Student: The target is a bulb-type lectin domain-containing protein from an unclassified Spirosoma, possibly just one domain of it.

Target: MLLQKGAYSPNGRYQLALPSDGNLVLNSYRNGSRQVIWSSNTANRQVKYGRFQDDGNFVLYDVNDRAVWASNTDGRGAYLAIQNDGNVVIYDANDKAIWSTDTWER

Starting minibinder: QPPPEIITEEQANNSYIILAGEFIIEASEDDTPEEREEWLRKNAPRMERISKKIRARLAARKAAAAQ

Predicted starting complex, target first:
């Protein structure tokens, strides 16, 4: 279990982050400054934290521990990849993509 | 080009991979450039270890399909 402010792709160009307004974002630094290229659209919904759970679901929770947003990958999600190509993908145990931000940057 | 349905060995080698049950993210202020650099340095060993496991699985699958 890792508590984090966010996580980066290995090239440092892309960051999955949860700003204080509760909007889960994917930041790109491709052009030298931060640009939001994807979000959960959960700003100002009192989101406090997100969890990639043992059941494979990635869920954002509010201050009352109620789910506000989810990837809906419970039962299948095995790992999440923040990729150097700019995509963030949840894969199942057979390495098949089952959810993504759909944000590859060429 | 749309992403492949199955992760490639190259993608596995070039991704930060988080296993189900291993990630909690709390709402916080944005990282400084210095915090970003420190994160990358601190997490490099973990990235390689997990990526290696996935690449090995993909290689085994490829070898089996070539029979």
């Amino acid at each position: 279990m890792l508590l984090q402010k966010g996580a980066y792709s290995p090239n440092g160009r892309y960051q999955l982050a949860l700003p204080s307004d509760g909007n889960l974002v994917l930041n790109s630094y491709r052009n030298g400054s931060r640009q939001v290229i994807w979000s959960s659209n959960t700003a100002n919904r009192q989101v406090k934290y997100g969890r990639f759970q043992d059941d494979g679901n990635f869920v954002l929770y509010d201050v009352n521990d109620r789910a506000v947003w989810a990837s809906n990958t419970d039962g299948r999600g095995a790992y999440l990849a923040i990729q150097n190509d700019g995509n963030v993908v949840i894969y199942d145990a057979n390495d098949k993509a089952i959810w993504s931000t759909d944000t590859w940057e060429r | 080009q749309p992403p492949p349905e199955i992760i490639t060995e190259e993608q596995a080698n070039n991704s930060y991979i988080i296993l189900a049950g291993e990630f909690i993210i709390e709402a916080s202020e944005d990282d400084t450039p210095e915090e970003r650099e420190e994160w990358l340095r601190k997490n490099a060993p973990r990235m390689e270890r997990i990526s290696k496991k996935i690449r090995a699985r993909l290689a085994a699958r490829k070898a089996a399909a070539a029979q």

How does the binder sit?

Tutor: The structures are predicted, and every binding outcome is computed from them rather than measured. Binder strand 1 pairs with the target's backbone at Leu80 and Ile82. Strand 2 runs between the target's N-terminal segment and its Gly50 and Phe52. Helix 2 lies across target Tyr8, Pro10 and Asp95, while the binder's N-terminal loop follows target Asp95 to Ala97.

Student: In the first round, how does Ala20Glu affect recognition of the target?

Tutor: Predicted recognition is essentially the same. Like alanine, glutamate touches target Phe52 and Ala78 and keeps the backbone hydrogen bond to Ala78. It also reaches target Asp54, a fellow acid. The start remains our working design.

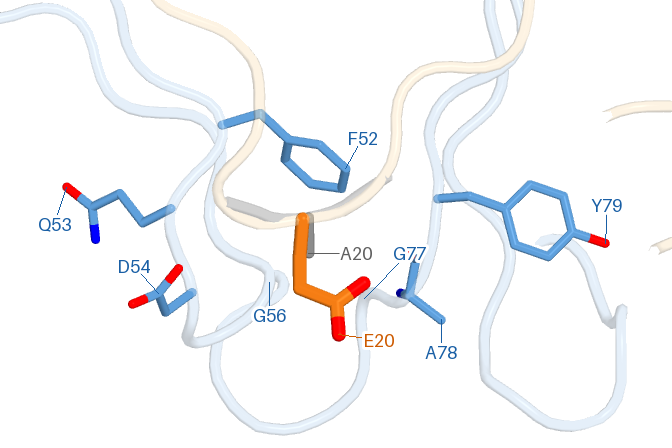
Ala20Glu near target Phe52, Asp54 and Ala78, with the old side chain gray, the new one orange and target residues blue. The close-ups each come from a single predicted structure, whose polar contacts are dashed; the text counts only contacts that most of the models share.

Student: Does Arg46Glu improve affinity?

Tutor: No, predicted affinity is steady, so we leave it out. Arginine rests against target Leu2, whereas glutamate makes no lasting contact, suggesting that touch contributes little.

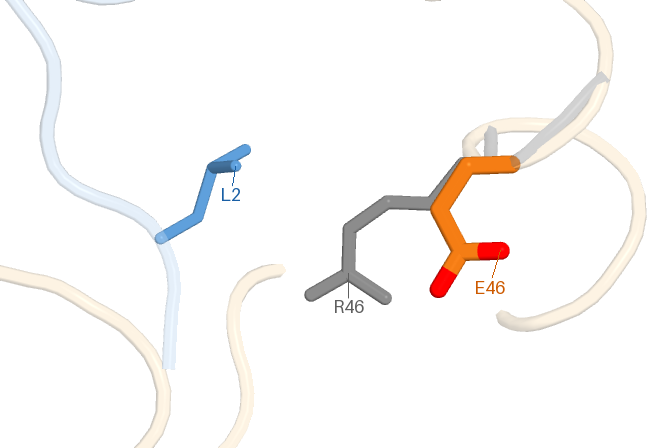
Arg46Glu beside target Leu2.

Student: Would the binder bind better or worse after Gly21Val?

Tutor: Worse, the model suggests, so glycine stays. Its backbone hydrogen-bonds to target Phe52 and Gln53, which valine only brushes. A branched side chain probably restricts a loop shape that glycine adopts easily.

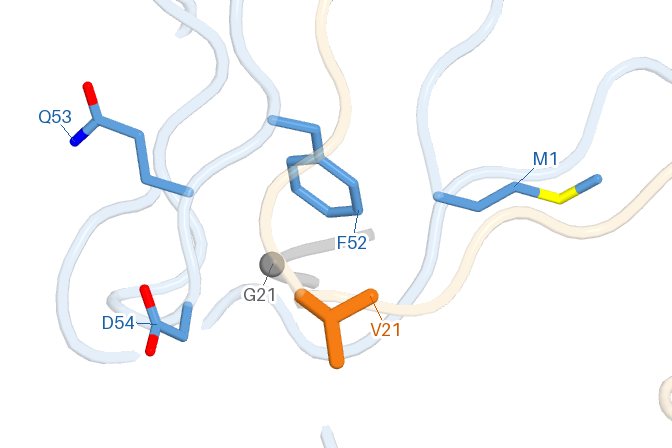
Gly21Val near target Met1, Phe52, Gln53 and Asp54.

Student: What does Trp39Phe do to recognition?

Tutor: It looks unchanged in the prediction. Phenylalanine loses tryptophan's hydrogen bond to the backbone of target Gly6, but still covers Ala7 and Tyr8 and adds Leu3. Aromatic packing may matter more than that bond. We keep tryptophan.

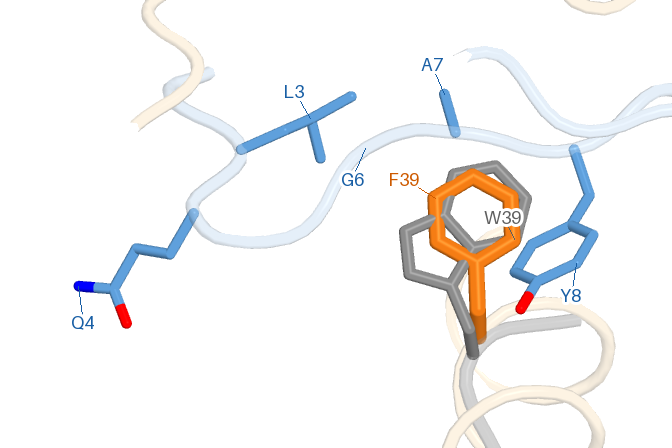
Trp39Phe with target Leu3, Gly6, Ala7 and Tyr8.

Student: Is affinity improved by Pro3Leu/Gly21Asn/Phe23Val?

Tutor: No, predicted affinity drops, and we discard all three. Binder Phe23 lies against target Gln4, Ala7, Phe52 and Phe58; valine keeps only Gln4 and loses the backbone bond to Phe52. Binder Asn21 adds hydrogen bonds to target Arg51 and Asp54, while Leu3 leaves target Trp104 for Val89, Ala97 and Ser100. Losing the ring is a plausible cause, but it isn't isolated.

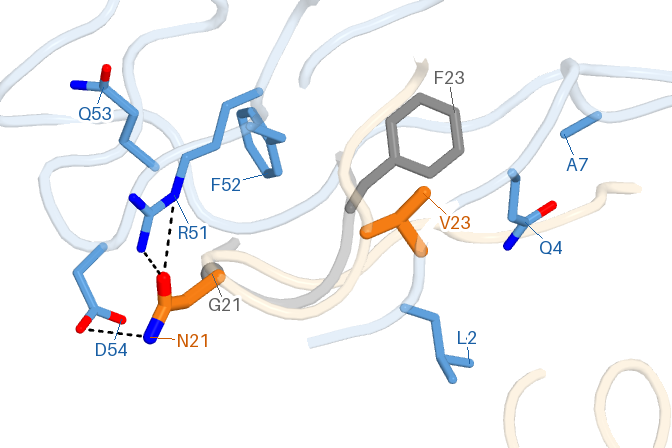
Phe23Val and Gly21Asn among target Gln4, Arg51, Phe52 and Asp54.

Student: Better or worse with Glu5Asp/Tyr16Phe/Arg61Phe?

Tutor: Neither, predicted binding is similar, and none is adopted. Binder Asp5 keeps the backbone bond to target Ala97, and Phe16 contacts target Ala7 and Ile82 just as tyrosine does. Phe61 gives up arginine's hydrogen bond to target Asn94 and salt bridge to Asp95, so those seem dispensable here.

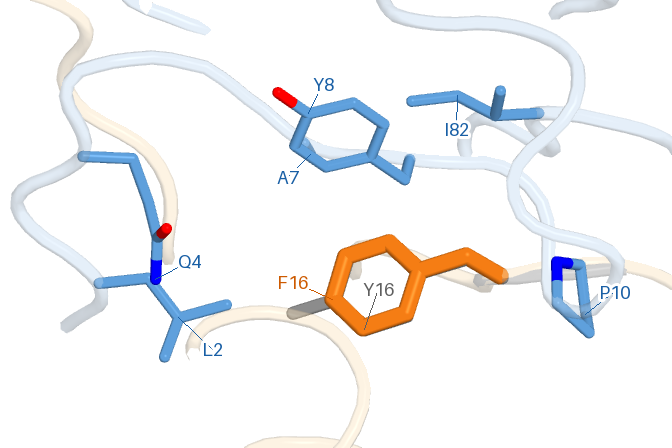
Tyr16Phe near target Ala7 and Ile82.

Student: How does recognition respond to Glu5Arg?

Tutor: The modelled recognition hardly moves, so glutamate stays. Both residues bond to target Ala97 through the backbone, which probably explains why reversing the charge is tolerated.

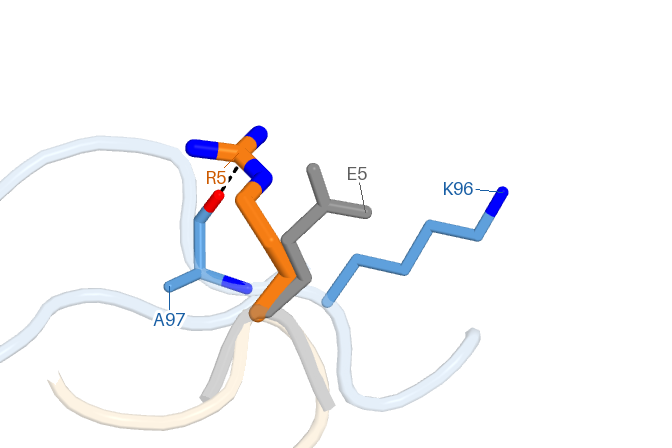
Glu5Arg beside target Lys96 and Ala97.

Student: Does Glu29Asp/Arg61His raise affinity?

Tutor: No, computed affinity falls, and the pair is dropped. Either acid at binder position 29 only grazes target Lys5 and Ser20. Histidine loses arginine's bonds to target Asn94 and Asp95, but so did phenylalanine without apparent cost. The contacts don't explain this one.

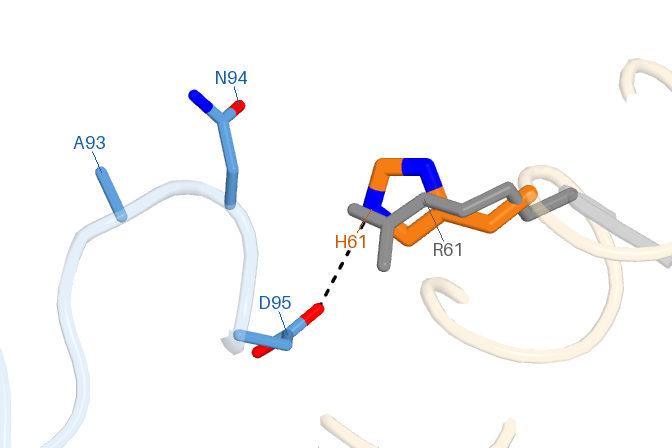
Arg61His near target Asn94 and Asp95.

Student: Would the binder hold the target more or less tightly after Glu22His/Glu29Asp?

Tutor: Neither, it is expected to bind about as well, so the working design stands. Histidine loses glutamate's backbone bond to target Leu2 and only skims Met1 and Phe52. Binder Asp29 again scarcely meets the target, and seems harmless in this pairing.

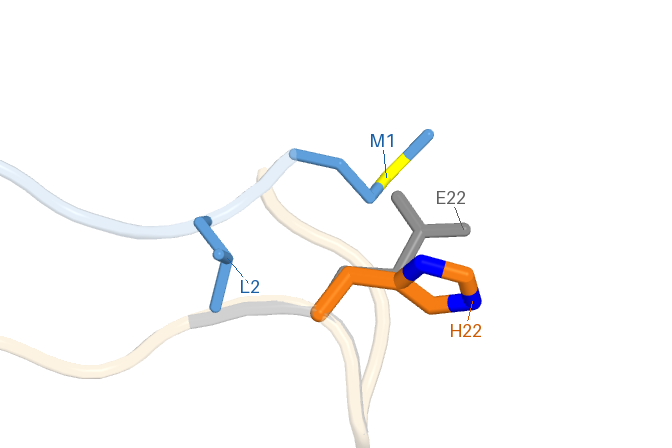
Glu22His near target Met1 and Leu2.

Student: What is the effect of Ile17Leu/Ile50Ala on recognition?

Tutor: Predicted recognition improves, and this becomes the working design. Leucine touches target Tyr79 and Ala81 as isoleucine does, and binder position 50 has no stable target contact either way. Elsewhere, binder Tyr16 gains target Pro10 and Phe23 gains Leu16, while Ile18 stops leaning on Leu80. The binder may settle differently, but neither mutation can be credited alone.

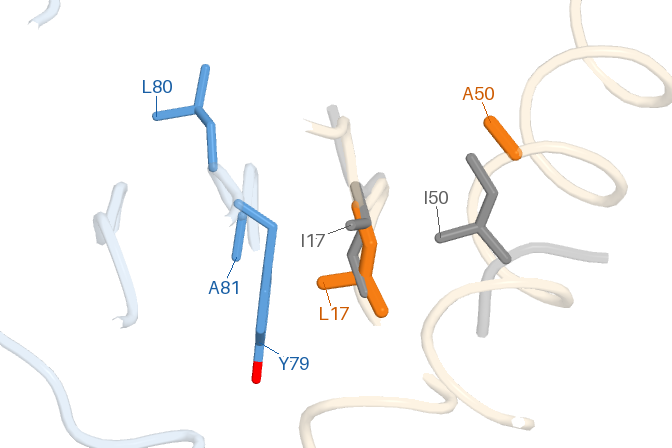
Ile17Leu and Ile50Ala, with target Tyr79, Leu80 and Ala81.

Student: Does affinity improve with Gln1Trp/Ser15Met/Trp39Met?

Tutor: No, predicted affinity drops sharply, so none is kept. Binder Met39 holds only target Tyr8, losing tryptophan's contact with Ala7 and bond to Gly6. Binder Met15 adds target Ala81 to serine's contact with Gln83. Binder Trp1 loses glutamine's faint touch on target Trp104, and the nearby loop lets go of Lys96 and Ala97. Phenylalanine was tolerated at 39, so losing the aromatic ring may contribute, as may the loosened loop.

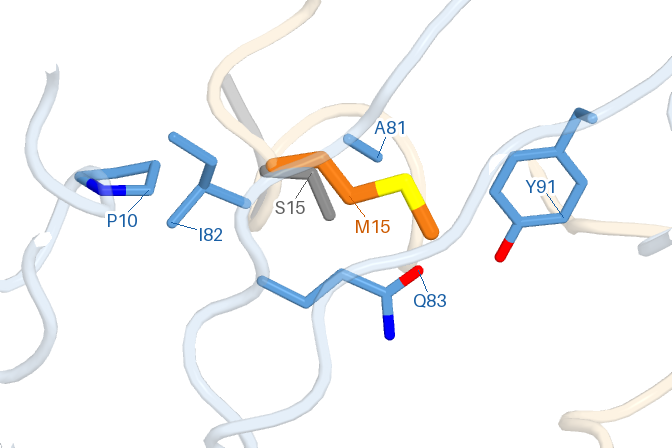
Ser15Met near target Ala81 and Gln83.

Student: Better or worse after Ala20Asp?

Tutor: Better, by the prediction, and we carry it forward. Yet aspartate has no settled target contact, whereas alanine touches target Phe52, Asp54 and Ala78. Binder Gly21 also loses its backbone bonds to the target, while Ile18 regains target Leu80 and Leu19 meets Tyr79. Glutamate stayed in place and was neutral in the starting design, so I infer a loop rearrangement rather than a reward for negative charge.

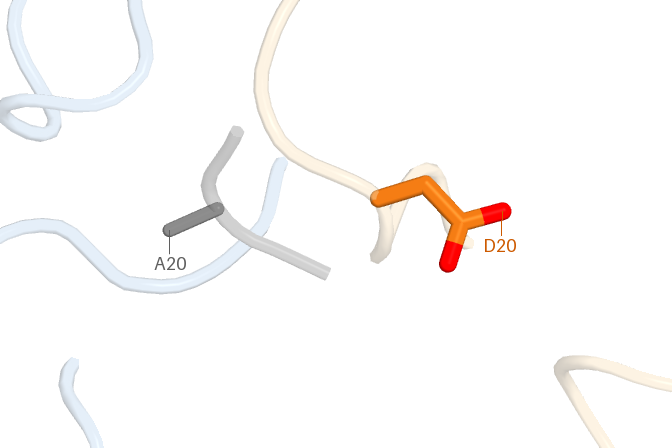
Ala20Asp with the old binder laid onto the new pose and no target residue close enough to be drawn.

Student: How does Ala27Ser affect recognition?

Tutor: It is predicted to stay about level, so we don't adopt it. Both residues sit just at the edge of target Leu18, Pro19, Ser20 and Lys48, and the new hydroxyl finds no partner there.

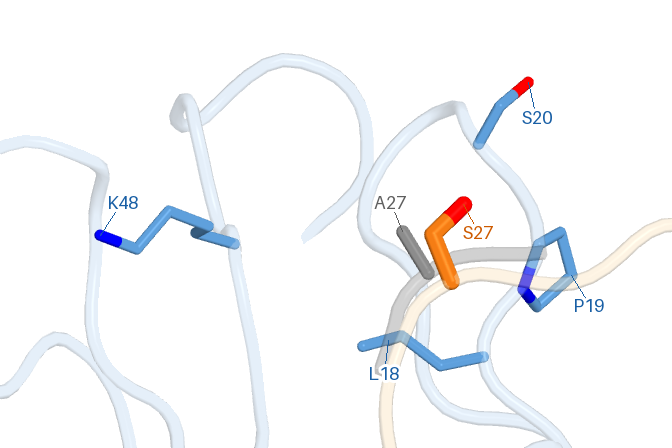
Ala27Ser near target Leu18, Pro19, Ser20 and Lys48.

Student: Does Leu17Gln/Ala27Ser/Pro45Ala improve affinity?

Tutor: Yes, predicted affinity improves, and all three join the working design. Glutamine keeps leucine's contact with target Tyr79 but loses Ala81. Binder Ser27 remains marginal, and position 45 has no firm target contact before or after. Binder Asp20 now bonds to the backbone of target Met1, and Glu22 to that of Asp54. Serine alone was neutral, which hints at the other two; replacing proline could steady helix 2.

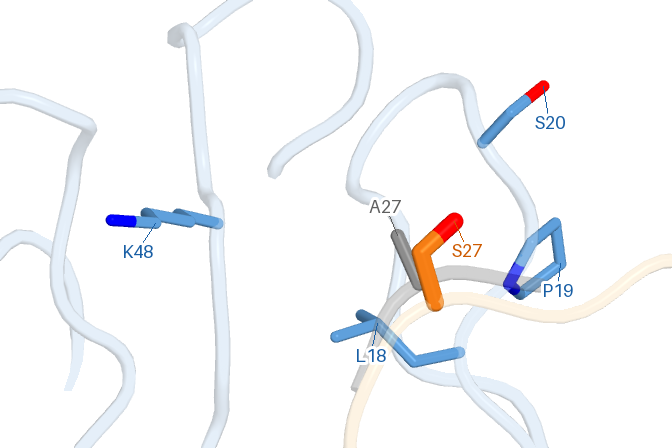
Ala27Ser, one of this round's mutations, beside target Leu18, Pro19, Ser20 and Lys48.

Student: Would binding be better or worse with Gln1Leu/Glu22Leu?

Tutor: Much worse in the model, so both are rejected. Binder Glu22 by now forms a salt bridge with target Arg51 and a hydrogen bond to Asp54's backbone. Leucine can make neither, and lies against target Met1, Leu3 and Tyr49 instead. Histidine was tolerated before glutamate had those partners, so their loss may matter. Position 1 only brushes target Trp104 either way, but can't be ruled out.

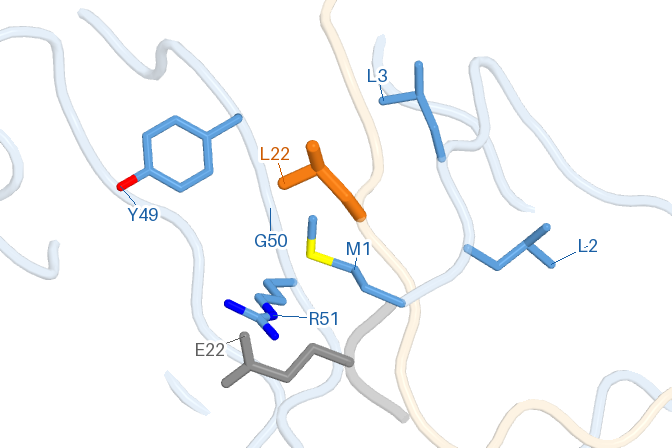
Glu22Leu, with the old binder laid onto the new pose, near target Met1, Leu3, Tyr49 and Arg51.

Student: What happens to recognition with Ile6Gln/Arg36Ile?

Tutor: It suffers badly in the prediction, and we keep neither. Binder Gln6 still touches target Asp95 and Lys96, though with a less hydrophobic side chain. Binder Ile36 retains target Tyr8 but loses arginine's reach to Tyr29. Farther off, the binder's bonds from Asp20 to target Met1 and Glu22 to Asp54 disappear. Either mutation could be responsible.

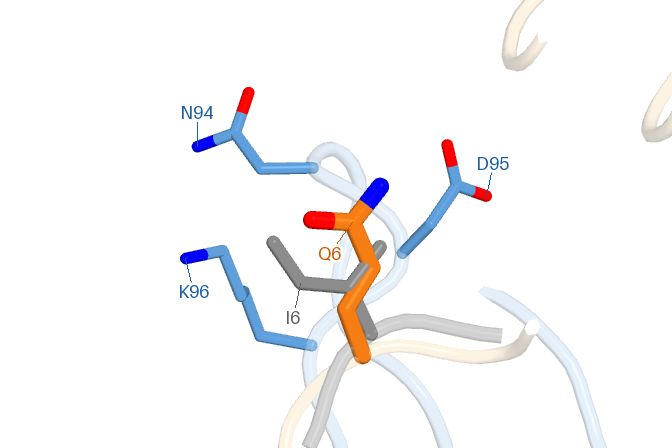
Ile6Gln beside target Asn94, Asp95 and Lys96.

Student: Which design comes out best overall?

Tutor: The one carrying Ile17Gln/Ala20Asp/Ala27Ser/Pro45Ala/Ile50Ala. It is predicted to bind far better than the start, with a confidently modelled interface.

Final design: QPPPEIITEEQANNSYQILDGEFIIESSEDDTPEEREEWLRKNAARMERASKKIRARLAARKAAAAQ

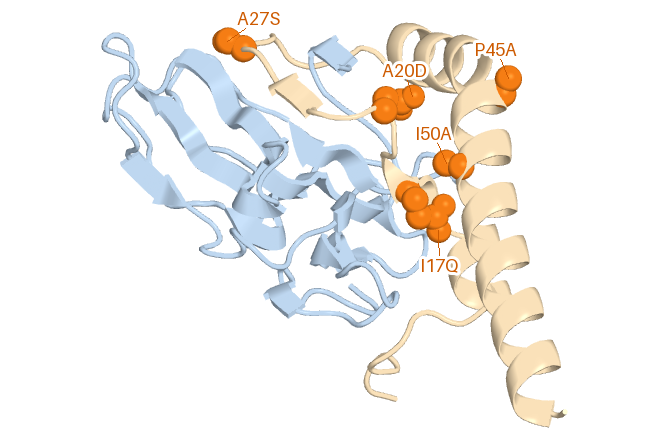
The whole final complex, with the target pale blue, the binder pale orange and side chains that differ from the start as orange spheres.

Student: So what does this target want from a binder?

Tutor: The predictions favor backbone pairing along both strands: binder Tyr16 and Ile18 with target Ile82 and Leu80, and binder positions 23 to 26 with target Leu2, Gln4, Gly50 and Phe52. Hydrophobic Phe23, Ile24 and Ile25 pack into that region, and binder Ile6 and Ile7 hold the stretch around target Asp95.

They also favor an aromatic ring at binder position 39 over target Ala7 and Tyr8, and a loop of Asp20, Gly21 and Glu22, with that glutamate facing target Arg51. Binder positions 5 and 46 tolerate charge reversal. Avoid valine at 21, and be wary of shrinking Phe23 or replacing Gln1, Ile6, Glu22 or Arg36, though those warnings come from combined mutations. The predicted gains all involve residues with modest or no target contact, so how the binder holds its shape seems to deserve as much attention as adding contacts.